# Nanobody mutations against an HTH arsR-type domain-containing protein

The target is an HTH arsR-type domain-containing protein from Archaea, and the binder is a nanobody.

Target sequence: MAIIGSAKKELLEAIGREPSHGYELSERVGISKSSVYDHLGDLFESDLVKFKKRGRRKVYELTDKGEKLLEALE

Starting nanobody sequence: QVQLQESGGGLVQPGGSLRLSCAASGSISRILEDGWYRQAPGKQRELVAAILSGGSTKYADSVKGRFTISRDNAKNTVYLQMNSLKPEDTAVYYCTADLANDDGDYWGQGTQVTVSS

Backbone model:
Amino acid sequence: MAIIGSAKKELLEAIGREPSHGYELSERVGISKSSVYDHLGDLFESDLVKFKKRGRRKVYELTDKGEKLLEALE
Amino acid sequence: QVQLQESGGGLVQPGGSLRLSCAASGSISRILEDGWYRQAPGKQRELVAAILSGGSTKYADSVKGRFTISRDNAKNTVYLQMNSLKPEDTAVYYCTADLANDDGDYWGQGTQVTVSS
């Protein structure tokens, strides 16, 4: 995890501003839903994001590690 | 859509072992978490074990040290190795998958495990 792509960085930034559903992130970041879900899976596996379920939908949030990574990329 | 198929259940004596398998098929998007739940007659469904896509595992206190969850990513298959089985483990065991998309949880049809002397 030495390098993070621009799409993943944009997703982390968007989630950091506000915990979000994947659908919302697709529209806000301007990439396909399937690409968003693949990126979210990668970020989740790297412990940069976590989620809580609200009904059927997932709300994604940054982990402490994700927050620290964004601070470092400044 | 995702379909989950459990196998490996059956009748076993106390102290015995079983290995449950859960194969996922269909239009599989990114899986975040796989799990095993169980339900005995008259009781609520309870989490037995879960494995996150990053490899972290969770276990119910009642099965810690006896059950092991594992995953073969190449086969989209999750396993539950059940050792030192007790009559209290008798239940229908369900596998679950929680995908990154918003389609909710997927559940198998269940496999019966019966531990009886």
């Amino acid at each position: 995890m030495a390098i993070i792509g621009s799409a993943k960085k944009e997703l982390l930034e968007a989630i950091g501003r506000e915990p979000s559903h994947g659908y919302e992130l697709s529209e806000r970041v301007g990439i396909s839903k399937s690409s968003v879900y693949d990126h979210l899976g990668d970020l989740f596996e790297s412990d940069l994001v976590k989620f809580k379920k609200r009904g059927r939908r997932k709300v994604y949030e940054l982990t402490d590690k994700g927050e620290k990574l964004l601070e470092a990329l400044e | 859509q995702v379909q989950l198929q459990e196998s490996g259940g059956g009748l076993v004596q106390p102290g015995g072992s079983l290995r449950l398998s859960c194969a996922a098929s269909g239009s599989i998007s990114r899986i975040l978490e796989d799990g095993w739940y169980r339900q005995a007659p008259g009781k609520q469904r309870e989490l037995v074990a879960a494995i996150l896509s990053g490899g972290s595992t969770k276990y119910a206190d009642s099965v810690k040290g006896r059950f092991t969850i594992s995953r073969d990513n190449a086969k989209n298959t999750v396993y539950l190795q059940m050792n030192s089985l007790k009559p209290e483990d008798t239940a229908v065991y369900y596998c679950t998958a929680d995908l990154a998309n918003d389609d909710g949880d997927y559940w198998g049809q269940g496999t019966q495990v019966t531990v009886s002397s």

Structures and outcomes alike are computed with a structure prediction model, not measured, and may not reflect real binding.

## Arg30 to Tyr with Asp102 to Leu

What happens to the starting design when Arg30 in CDR1 becomes Tyr and Asp102 in CDR3 becomes Leu?

Result: The modelled interface deteriorates, so the starting design remains the running best. There, Arg30 forms salt bridges with target Asp42 and Glu45, packs against Gly41 and Asp42, and hydrogen-bonds to the backbone of Asp38 and Gly41. Asp102 only grazes Tyr23, Tyr37, Arg56, Arg57 and Lys58. The new side chains have no reliable placement. Tyr lacks the positive charge that suits the two target acids, which may explain part of the loss.

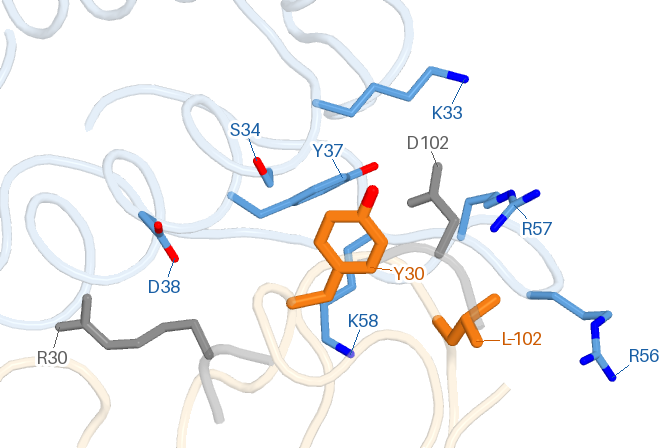
Close-up of Arg30 to Tyr and Asp102 to Leu, with the old side chains gray, the new ones orange and target residues, including Tyr37, Asp38, Arg57 and Lys58, blue. Dashes in these pictures mark polar contacts in a single prediction; some don't hold up in repeat predictions, and the text doesn't count them.

## Leu32 to His with Asp103 to Glu

How does the running best respond when Leu32 in CDR1 becomes His and Asp103 in CDR3 becomes Glu?

Result: The modelled interface deteriorates, and neither mutation is kept. Leu32 starts out packed against target Phe44, Phe51, Lys58 and Tyr60, while Asp103 makes only slight contact with Arg56. The model cannot place either replacement with confidence. Glu keeps the negative charge of Asp, whereas His is more polar than Leu and probably suits the aromatic surroundings less well.

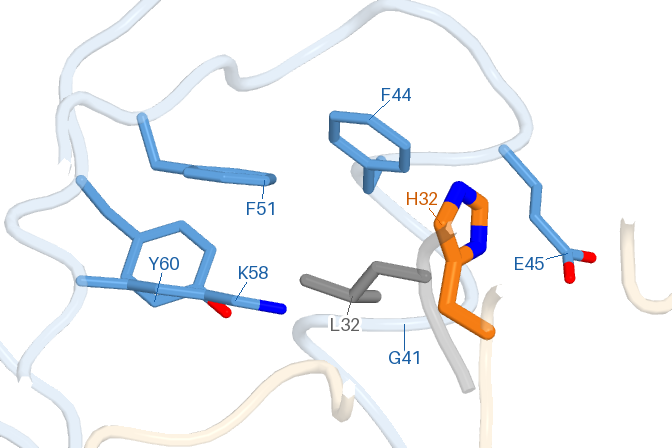
Close-up of Leu32 to His, with target residues including Phe44, Phe51, Lys58 and Tyr60.

## Leu99 to Pro with Asn101 to Ser

Both mutations now fall in CDR3: Leu99 becomes Pro and Asn101 becomes Ser. Does the pair help or harm?

Result: The modelled interface improves greatly, and this design becomes the running best. Pro99 keeps the backbone hydrogen bond that Leu99 made to target Lys58. Ser101 still packs against Tyr37 but gives up its own backbone hydrogen bond to Lys58. Meanwhile, the side chain of Asp102 gains a hydrogen bond to the backbone of Lys58. This near-even exchange does not account for so large a gain, and the pair cannot be separated.

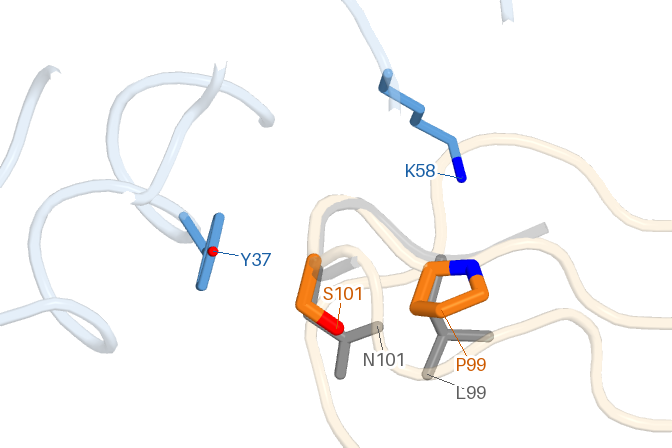
Close-up of Leu99 to Pro and Asn101 to Ser, with target residues Tyr37 and Lys58.

## Leu52 to Glu with Asp102 to Ser

Starting from the design with Pro99 and Ser101, what follows if Leu52 in CDR2 becomes Glu and Asp102 in CDR3 becomes Ser?

Result: The modelled interface deteriorates, and the running best stands. The direct contacts hardly change: Glu52 still packs against target Phe44, as Leu52 did, and Ser102 keeps both the packing on Arg57 and the side-chain hydrogen bond to the backbone of Lys58. Elsewhere, Arg30 no longer packs on Asp42. One possible cost is polarity, since a charged Glu suits aromatic Phe44 less well than Leu does.

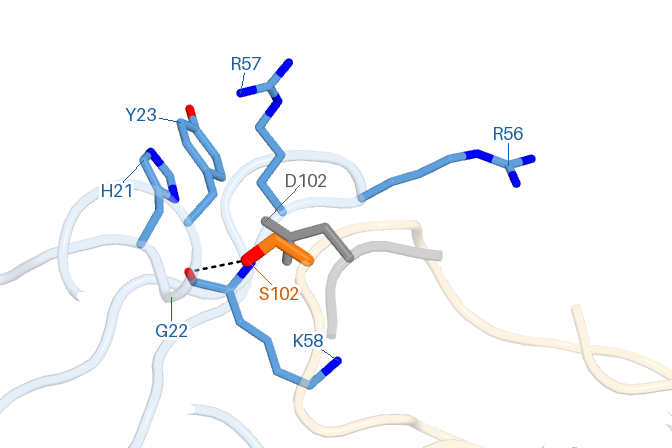
Close-up of Asp102 to Ser, with target residues including Tyr23, Arg56, Arg57 and Lys58.

## Leu32 to Phe with Asp103 to Tyr

Can aromatic side chains serve at two positions at once, with Leu32 in CDR1 becoming Phe and Asp103 in CDR3 becoming Tyr?

Result: The modelled interface deteriorates sharply, and both mutations are dropped. Before the change, Leu32 lies against target Phe44, Phe51, Lys58 and Tyr60, and Asp103 lightly touches Arg56. Afterwards neither position can be read reliably. Phe remains greasy but is larger than Leu, so a poorer fit is possible; Tyr also removes a negative charge near Arg56. The pair leaves their shares unknown.

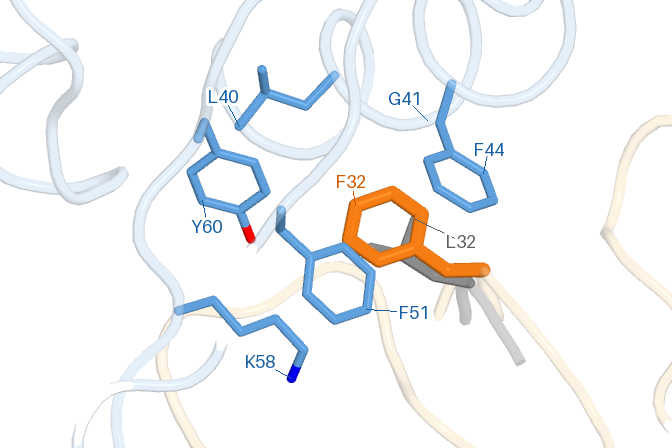
Close-up of Leu32 to Phe, with target residues including Phe44, Phe51, Lys58 and Tyr60.

## Leu32 to Phe with Ser53 to Leu

What if Leu32 to Phe in CDR1 is instead joined by Ser53 to Leu in CDR2?

Result: The modelled interface deteriorates, leaving the running best unchanged. This happens even though contact grows. Phe32 keeps the four neighbors of Leu32 and adds target Leu40 and Gly41, while Leu53 packs against Gly41 and Phe44 as well as Glu45, the one residue Ser53 packed on. In exchange, Arg30 loses its hydrogen bond to the backbone of Gly41 and its packing on Asp42. The extra bulk may come at the expense of these polar contacts.

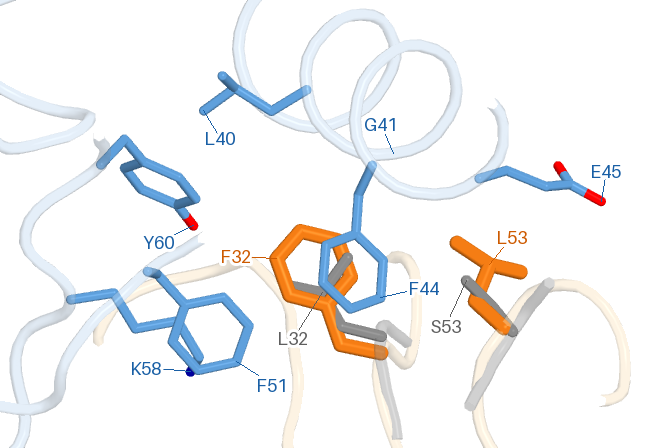
Close-up of Leu32 to Phe and Ser53 to Leu, with target residues including Gly41, Phe44, Glu45 and Phe51.

## Arg30 to Asp with Ala100 to Met

In this design, Arg30 in CDR1 becomes Asp and Ala100 in CDR3 becomes Met. How does the interface fare?

Result: It deteriorates sharply in the model, and the running best is retained. Arg30 has been bridging target Asp42 and Glu45 and bonding to the backbone of Asp38 and Gly41. Ala100 has been packing on Tyr37, with a backbone hydrogen bond to Tyr60. Neither new side chain is placed dependably. Asp reverses the charge at position 30, so repulsion from the two target acids is a likely contributor, though the larger Met may also matter.

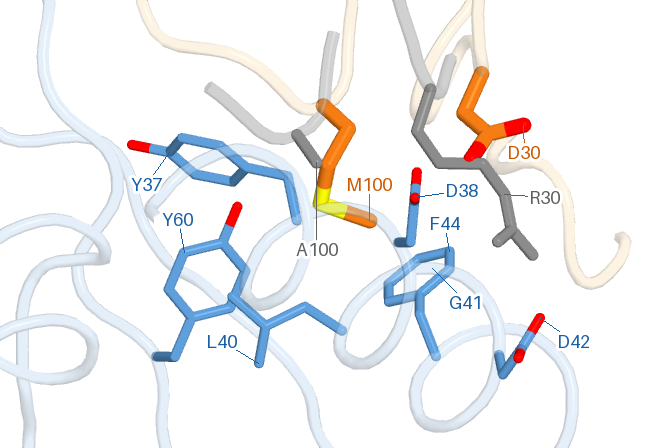
Close-up of Arg30 to Asp and Ala100 to Met, with target residues including Tyr37, Asp38, Asp42 and Tyr60.

## Asp102 to Glu with Gly104 to Leu

Two CDR3 mutations come next: Asp102 becomes Glu and Gly104 becomes Leu. What do they do to the running best?

Result: The modelled interface improves, and both mutations are carried forward. Glu102 gives up the packing on target Arg57 and the side-chain hydrogen bond that Asp102 had, but makes a backbone hydrogen bond to Lys58. Leu104 packs on Arg56 and Arg57, where Gly104 had no steady contact. Glu33 gains packing on Phe51, and Asp98 on Phe51 and Lys58. Against this, Arg30 loses its hydrogen bond to the backbone of Asp38 and its packing on Asp42, and Leu32 leaves Lys58. The larger side chain at 104 may help, but its share is not isolated.

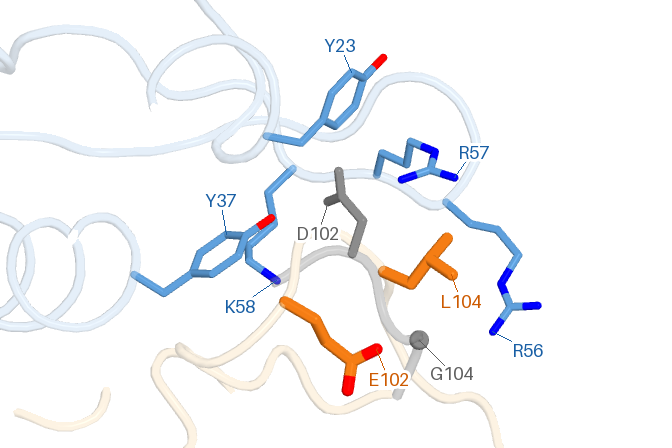
Close-up of Asp102 to Glu and Gly104 to Leu, with target residues including Tyr37, Arg56, Arg57 and Lys58.

## Leu32 to Phe with Asp98 to Tyr

With Glu102 and Leu104 in place, what happens when Leu32 in CDR1 becomes Phe and Asp98 in CDR3 becomes Tyr?

Result: The modelled interface deteriorates sharply, so neither mutation enters the running best. Leu32 was packing on target Phe44 and Phe51. Asp98 was packing on Phe51 and Lys58 and forming a salt bridge with Lys53. The prediction is too uncertain to show what the replacements touch. Tyr cannot supply the negative charge that pairs with Lys53, a plausible reason for some of the damage.

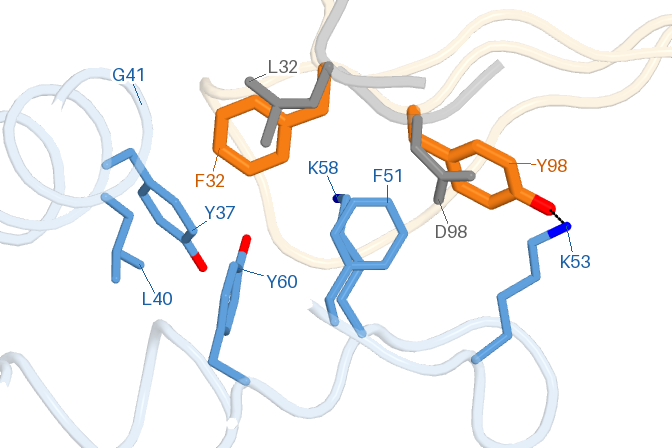
Close-up of Leu32 to Phe and Asp98 to Tyr, with target residues including Phe51, Lys53, Lys58 and Tyr60.

## Arg30 to Lys with Ser53 to Ala

Is a positive charge enough at position 30? Here Arg30 in CDR1 becomes Lys, while Ser53 in CDR2 becomes Ala.

Result: The modelled interface deteriorates sharply, and Arg30 and Ser53 both stay. Arg30 packs on target Gly41 and forms salt bridges with Asp42 and Glu45; Ser53 has only light contact with Phe44 and Glu45. No trustworthy contacts can be assigned to Lys30 or Ala53. Because Lys retains the positive charge, charge alone does not explain the result, and the Ser53 mutation may share in it.

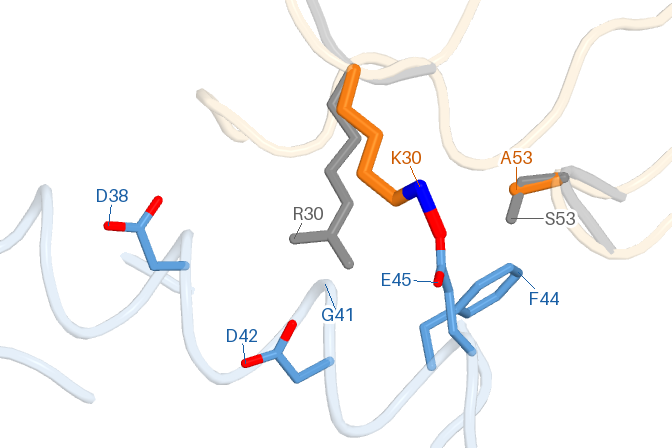
Close-up of Arg30 to Lys and Ser53 to Ala, with target residues including Asp38, Gly41, Asp42 and Glu45.

## Asp103 to Ser with Leu104 to Ile

How do two neighboring CDR3 mutations, Asp103 to Ser and Leu104 to Ile, affect the running best?

Result: The modelled interface deteriorates sharply, and the pair is rejected. In the running best, Asp103 packs on target His21, Tyr37 and Arg57. Its side chain hydrogen-bonds to Tyr37 and to the backbone of Gly22 and Tyr23, and its backbone bonds with Lys58. Ser103 merely brushes Arg56. Ile104 keeps Arg56 but loses Arg57. Glu33 and Asp98 also lose their packing on Phe51, and Asp98 its packing on Lys58, while Arg30 and Leu32 gain contacts that do not make up the difference. Ser is smaller and uncharged, which probably makes it a weak substitute for Asp.

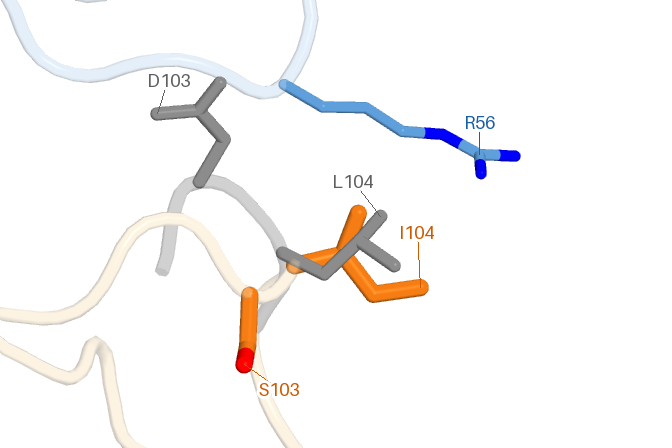
Close-up of Asp103 to Ser and Leu104 to Ile, with the old binder laid onto the new pose and target residue Arg56 drawn.

## Ser101 to Arg with Asp103 to Tyr

What is the effect of placing Arg at Ser101 and Tyr at Asp103, both in CDR3?

Result: The modelled interface deteriorates sharply, and the running best keeps Ser101 and Asp103. Ser101 has only a faint contact with target Tyr37, whereas Asp103 holds the broad set of contacts just described, from His21 to Lys58. Both new side chains lack a dependable position. Tyr removes a negative charge near Arg57 and Lys58, and Arg adds a positive one to the same loop, so less favorable charge pairing is a reasonable inference.

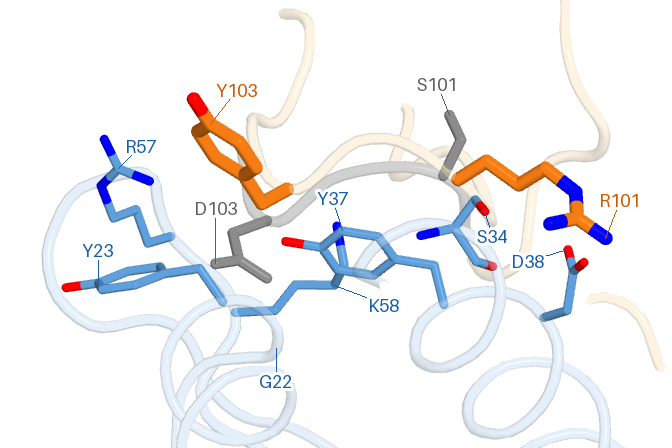
Close-up of Ser101 to Arg and Asp103 to Tyr, the variant laid onto the earlier design's pose, with target residues including Tyr23, Tyr37, Arg57 and Lys58.

## Asp34 to Asn with Gly54 to Thr

Asp34 in CDR1 becomes Asn and Gly54 in CDR2 becomes Thr. Does either position matter to the modelled contacts?

Result: The modelled interface improves, and this design becomes the running best. Position 34 has no steady target contact before or after the mutation. At position 54, Gly made none, whereas Thr packs on target Glu45. Thr has a side chain to offer where Gly has none, which may contribute, but the contacts cannot rule out an effect from Asn34.

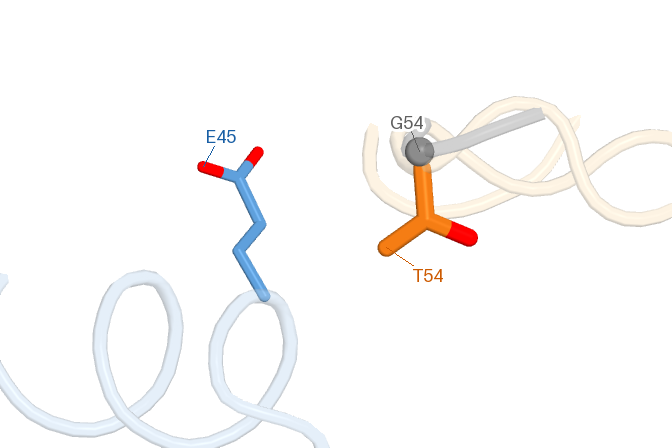
Close-up of Gly54 to Thr, with target residue Glu45.

## Leu52 to Ala with Ala100 to Leu

Now a large side chain shrinks and a small one grows: Leu52 in CDR2 becomes Ala, and Ala100 in CDR3 becomes Leu. What is the outcome?

Result: The modelled interface deteriorates sharply, and neither mutation is kept. Ala52 still packs on target Phe44, and Leu100 packs on Tyr37 and Gly41, which Ala100 only skimmed. Leu32 gains Lys58 and Tyr60, but Arg30 loses its salt bridge with Asp42 and Asp98 its packing on Lys58. Asp103 exchanges His21 for Tyr23. The extra size at position 100 may disturb its surroundings, although the smaller Ala52 could be equally to blame.

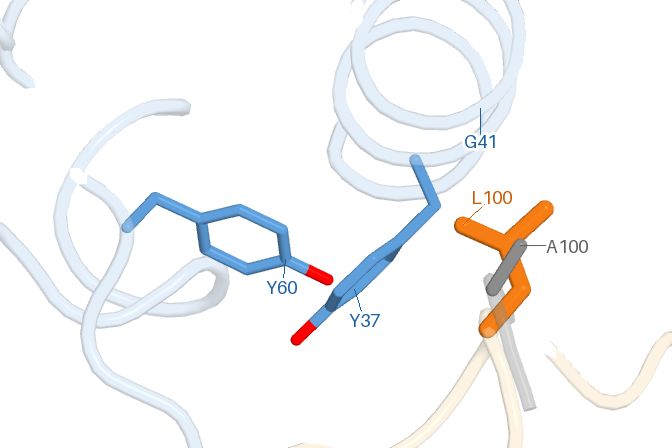
Close-up of Ala100 to Leu, with target residues Tyr37, Gly41 and Tyr60.

## Leu32 to Tyr with Asp103 to Gln

What becomes of the running best when Leu32 in CDR1 is changed to Tyr and Asp103 in CDR3 to Gln?

Result: The modelled interface deteriorates sharply, and the running best is unchanged. Leu32 had packed on target Phe44 and Phe51, and Asp103 had joined His21, Gly22, Tyr23, Tyr37, Arg57 and Lys58. The contacts of Tyr32 and Gln103 cannot be read with confidence. Gln is polar but neutral, so the loss of negative charge near Arg57 may count against it; Tyr32 could also contribute.

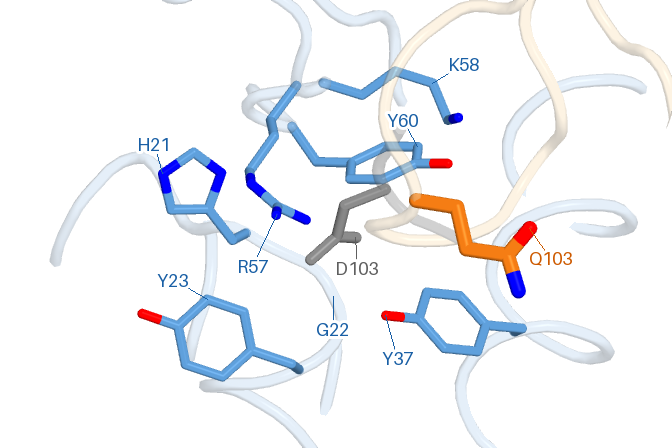
Close-up of Asp103 to Gln, the variant laid onto the earlier design's pose, with target residues including Gly22, Tyr23, Tyr37 and Arg57.

## Leu32 to Met with Asp105 to Gln

Would a flexible, greasy Met serve at Leu32 in CDR1 while Asp105 in CDR3 becomes Gln?

Result: The modelled interface deteriorates sharply, and both original residues remain. Met32 packs on target Phe44 and Phe51, as Leu32 did, and also on Lys58 and Tyr60. Gln105 still packs on Lys53 and keeps one backbone hydrogen bond with Arg56, but loses the salt bridges Asp105 made to Lys53 and Arg56. Ser53 also loses its hydrogen bond to Glu45, and Asp98 its packing on Lys53. The missing negative charge at 105 is a likely contributor, though Met32 is not cleared.

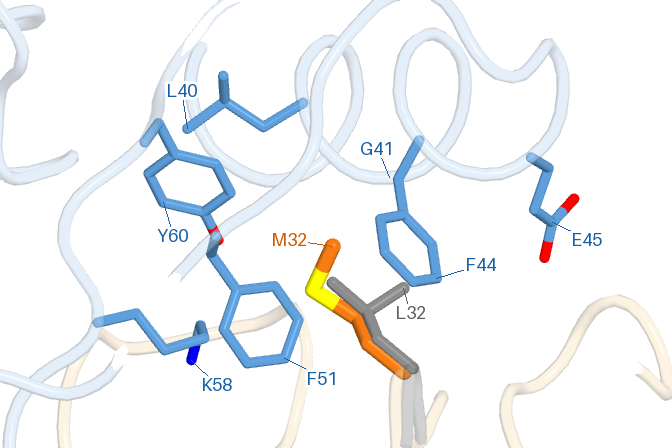
Close-up of Leu32 to Met, with target residues including Phe44, Phe51, Lys58 and Tyr60.

## Asp98 to Ala with Asp103 to Gln

Finally, two CDR3 acids change together: Asp98 becomes Ala and Asp103 becomes Gln. How does the interface respond?

Result: The modelled interface deteriorates sharply, and neither mutation is adopted. Asp98 forms a salt bridge with target Lys53 and packs on Phe51, Lys53 and Lys58, while Asp103 has its wide network around Tyr37 and Lys58. Neither replacement settles into a reliable pose. Removing two negative charges from a site rich in Lys and Arg probably hurts, but the design cannot show which loss matters more.

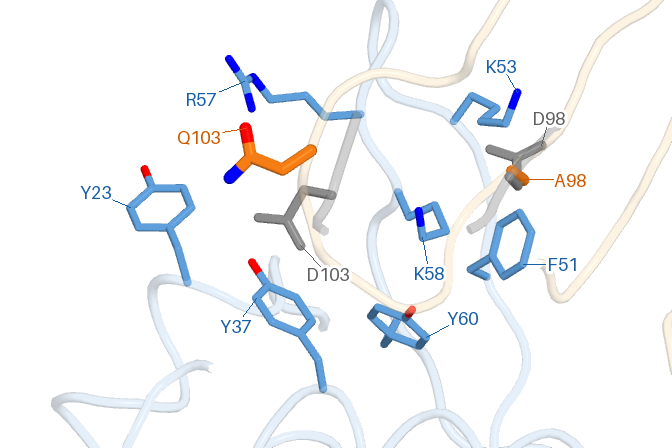
Close-up of Asp98 to Ala and Asp103 to Gln, the variant laid onto the earlier design's pose, with target residues including Tyr37, Phe51, Lys53 and Lys58.

## The overall best design

The overall best is the design that added Asn34 and Thr54 to Pro99, Ser101, Glu102 and Leu104. Its modelled interface is far better than that of the starting design.

Final nanobody sequence: QVQLQESGGGLVQPGGSLRLSCAASGSISRILENGWYRQAPGKQRELVAAILSTGSTKYADSVKGRFTISRDNAKNTVYLQMNSLKPEDTAVYYCTADPASEDLDYWGQGTQVTVSS

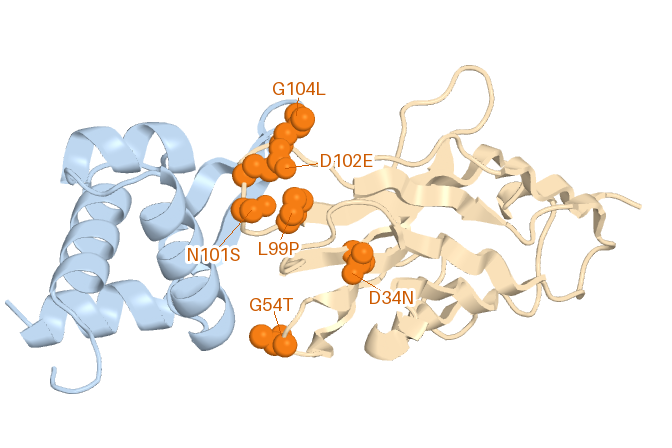
The whole final complex, with the target pale blue, the binder pale orange and the side chains that differ from the start shown as orange spheres.

## What this target wants from a binder

The predictions favor a binder that matches two kinds of charge around a greasy center. Every design changed two residues at once, so each lesson below is a tendency rather than an isolated effect.

On the acidic side, Arg30 faces target Asp42 and Glu45. Tyr, Asp and Lys at this position all accompany losses, so the predictions favor keeping Arg itself, not just any positive charge. Nearby, Thr54 adds packing on Glu45, and Ser53 fares better than Leu or Ala in the pairs tried.

In the center, Leu32 packs on Phe44 and Phe51, and Leu52 on Phe44. His, Phe, Tyr and Met at 32, and Glu and Ala at 52, all appear in designs that deteriorate. A medium-sized, greasy Leu is favored at both, and wider contact alone is no guarantee of a better interface.

On the basic side, CDR3 acids meet Lys53, Arg56, Arg57 and Lys58. Asp98 and Asp105 form salt bridges, and Asp103 combines side-chain and backbone hydrogen bonds. Neutral replacements at all three accompany losses. Even Glu fails to help at 103, though it was tried with His32 and before Asp103 gained its wide network. At 102, Glu belongs to an improving pair, while Leu and Ser do not.

Around these acids, the predictions favor Pro99, Ser101, a small Ala100 and a greasy Leu104 against Arg56 and Arg57. The things to avoid are acid near Asp42 and Glu45, lost acids near the Lys and Arg residues, and added bulk that comes at the cost of existing polar contacts.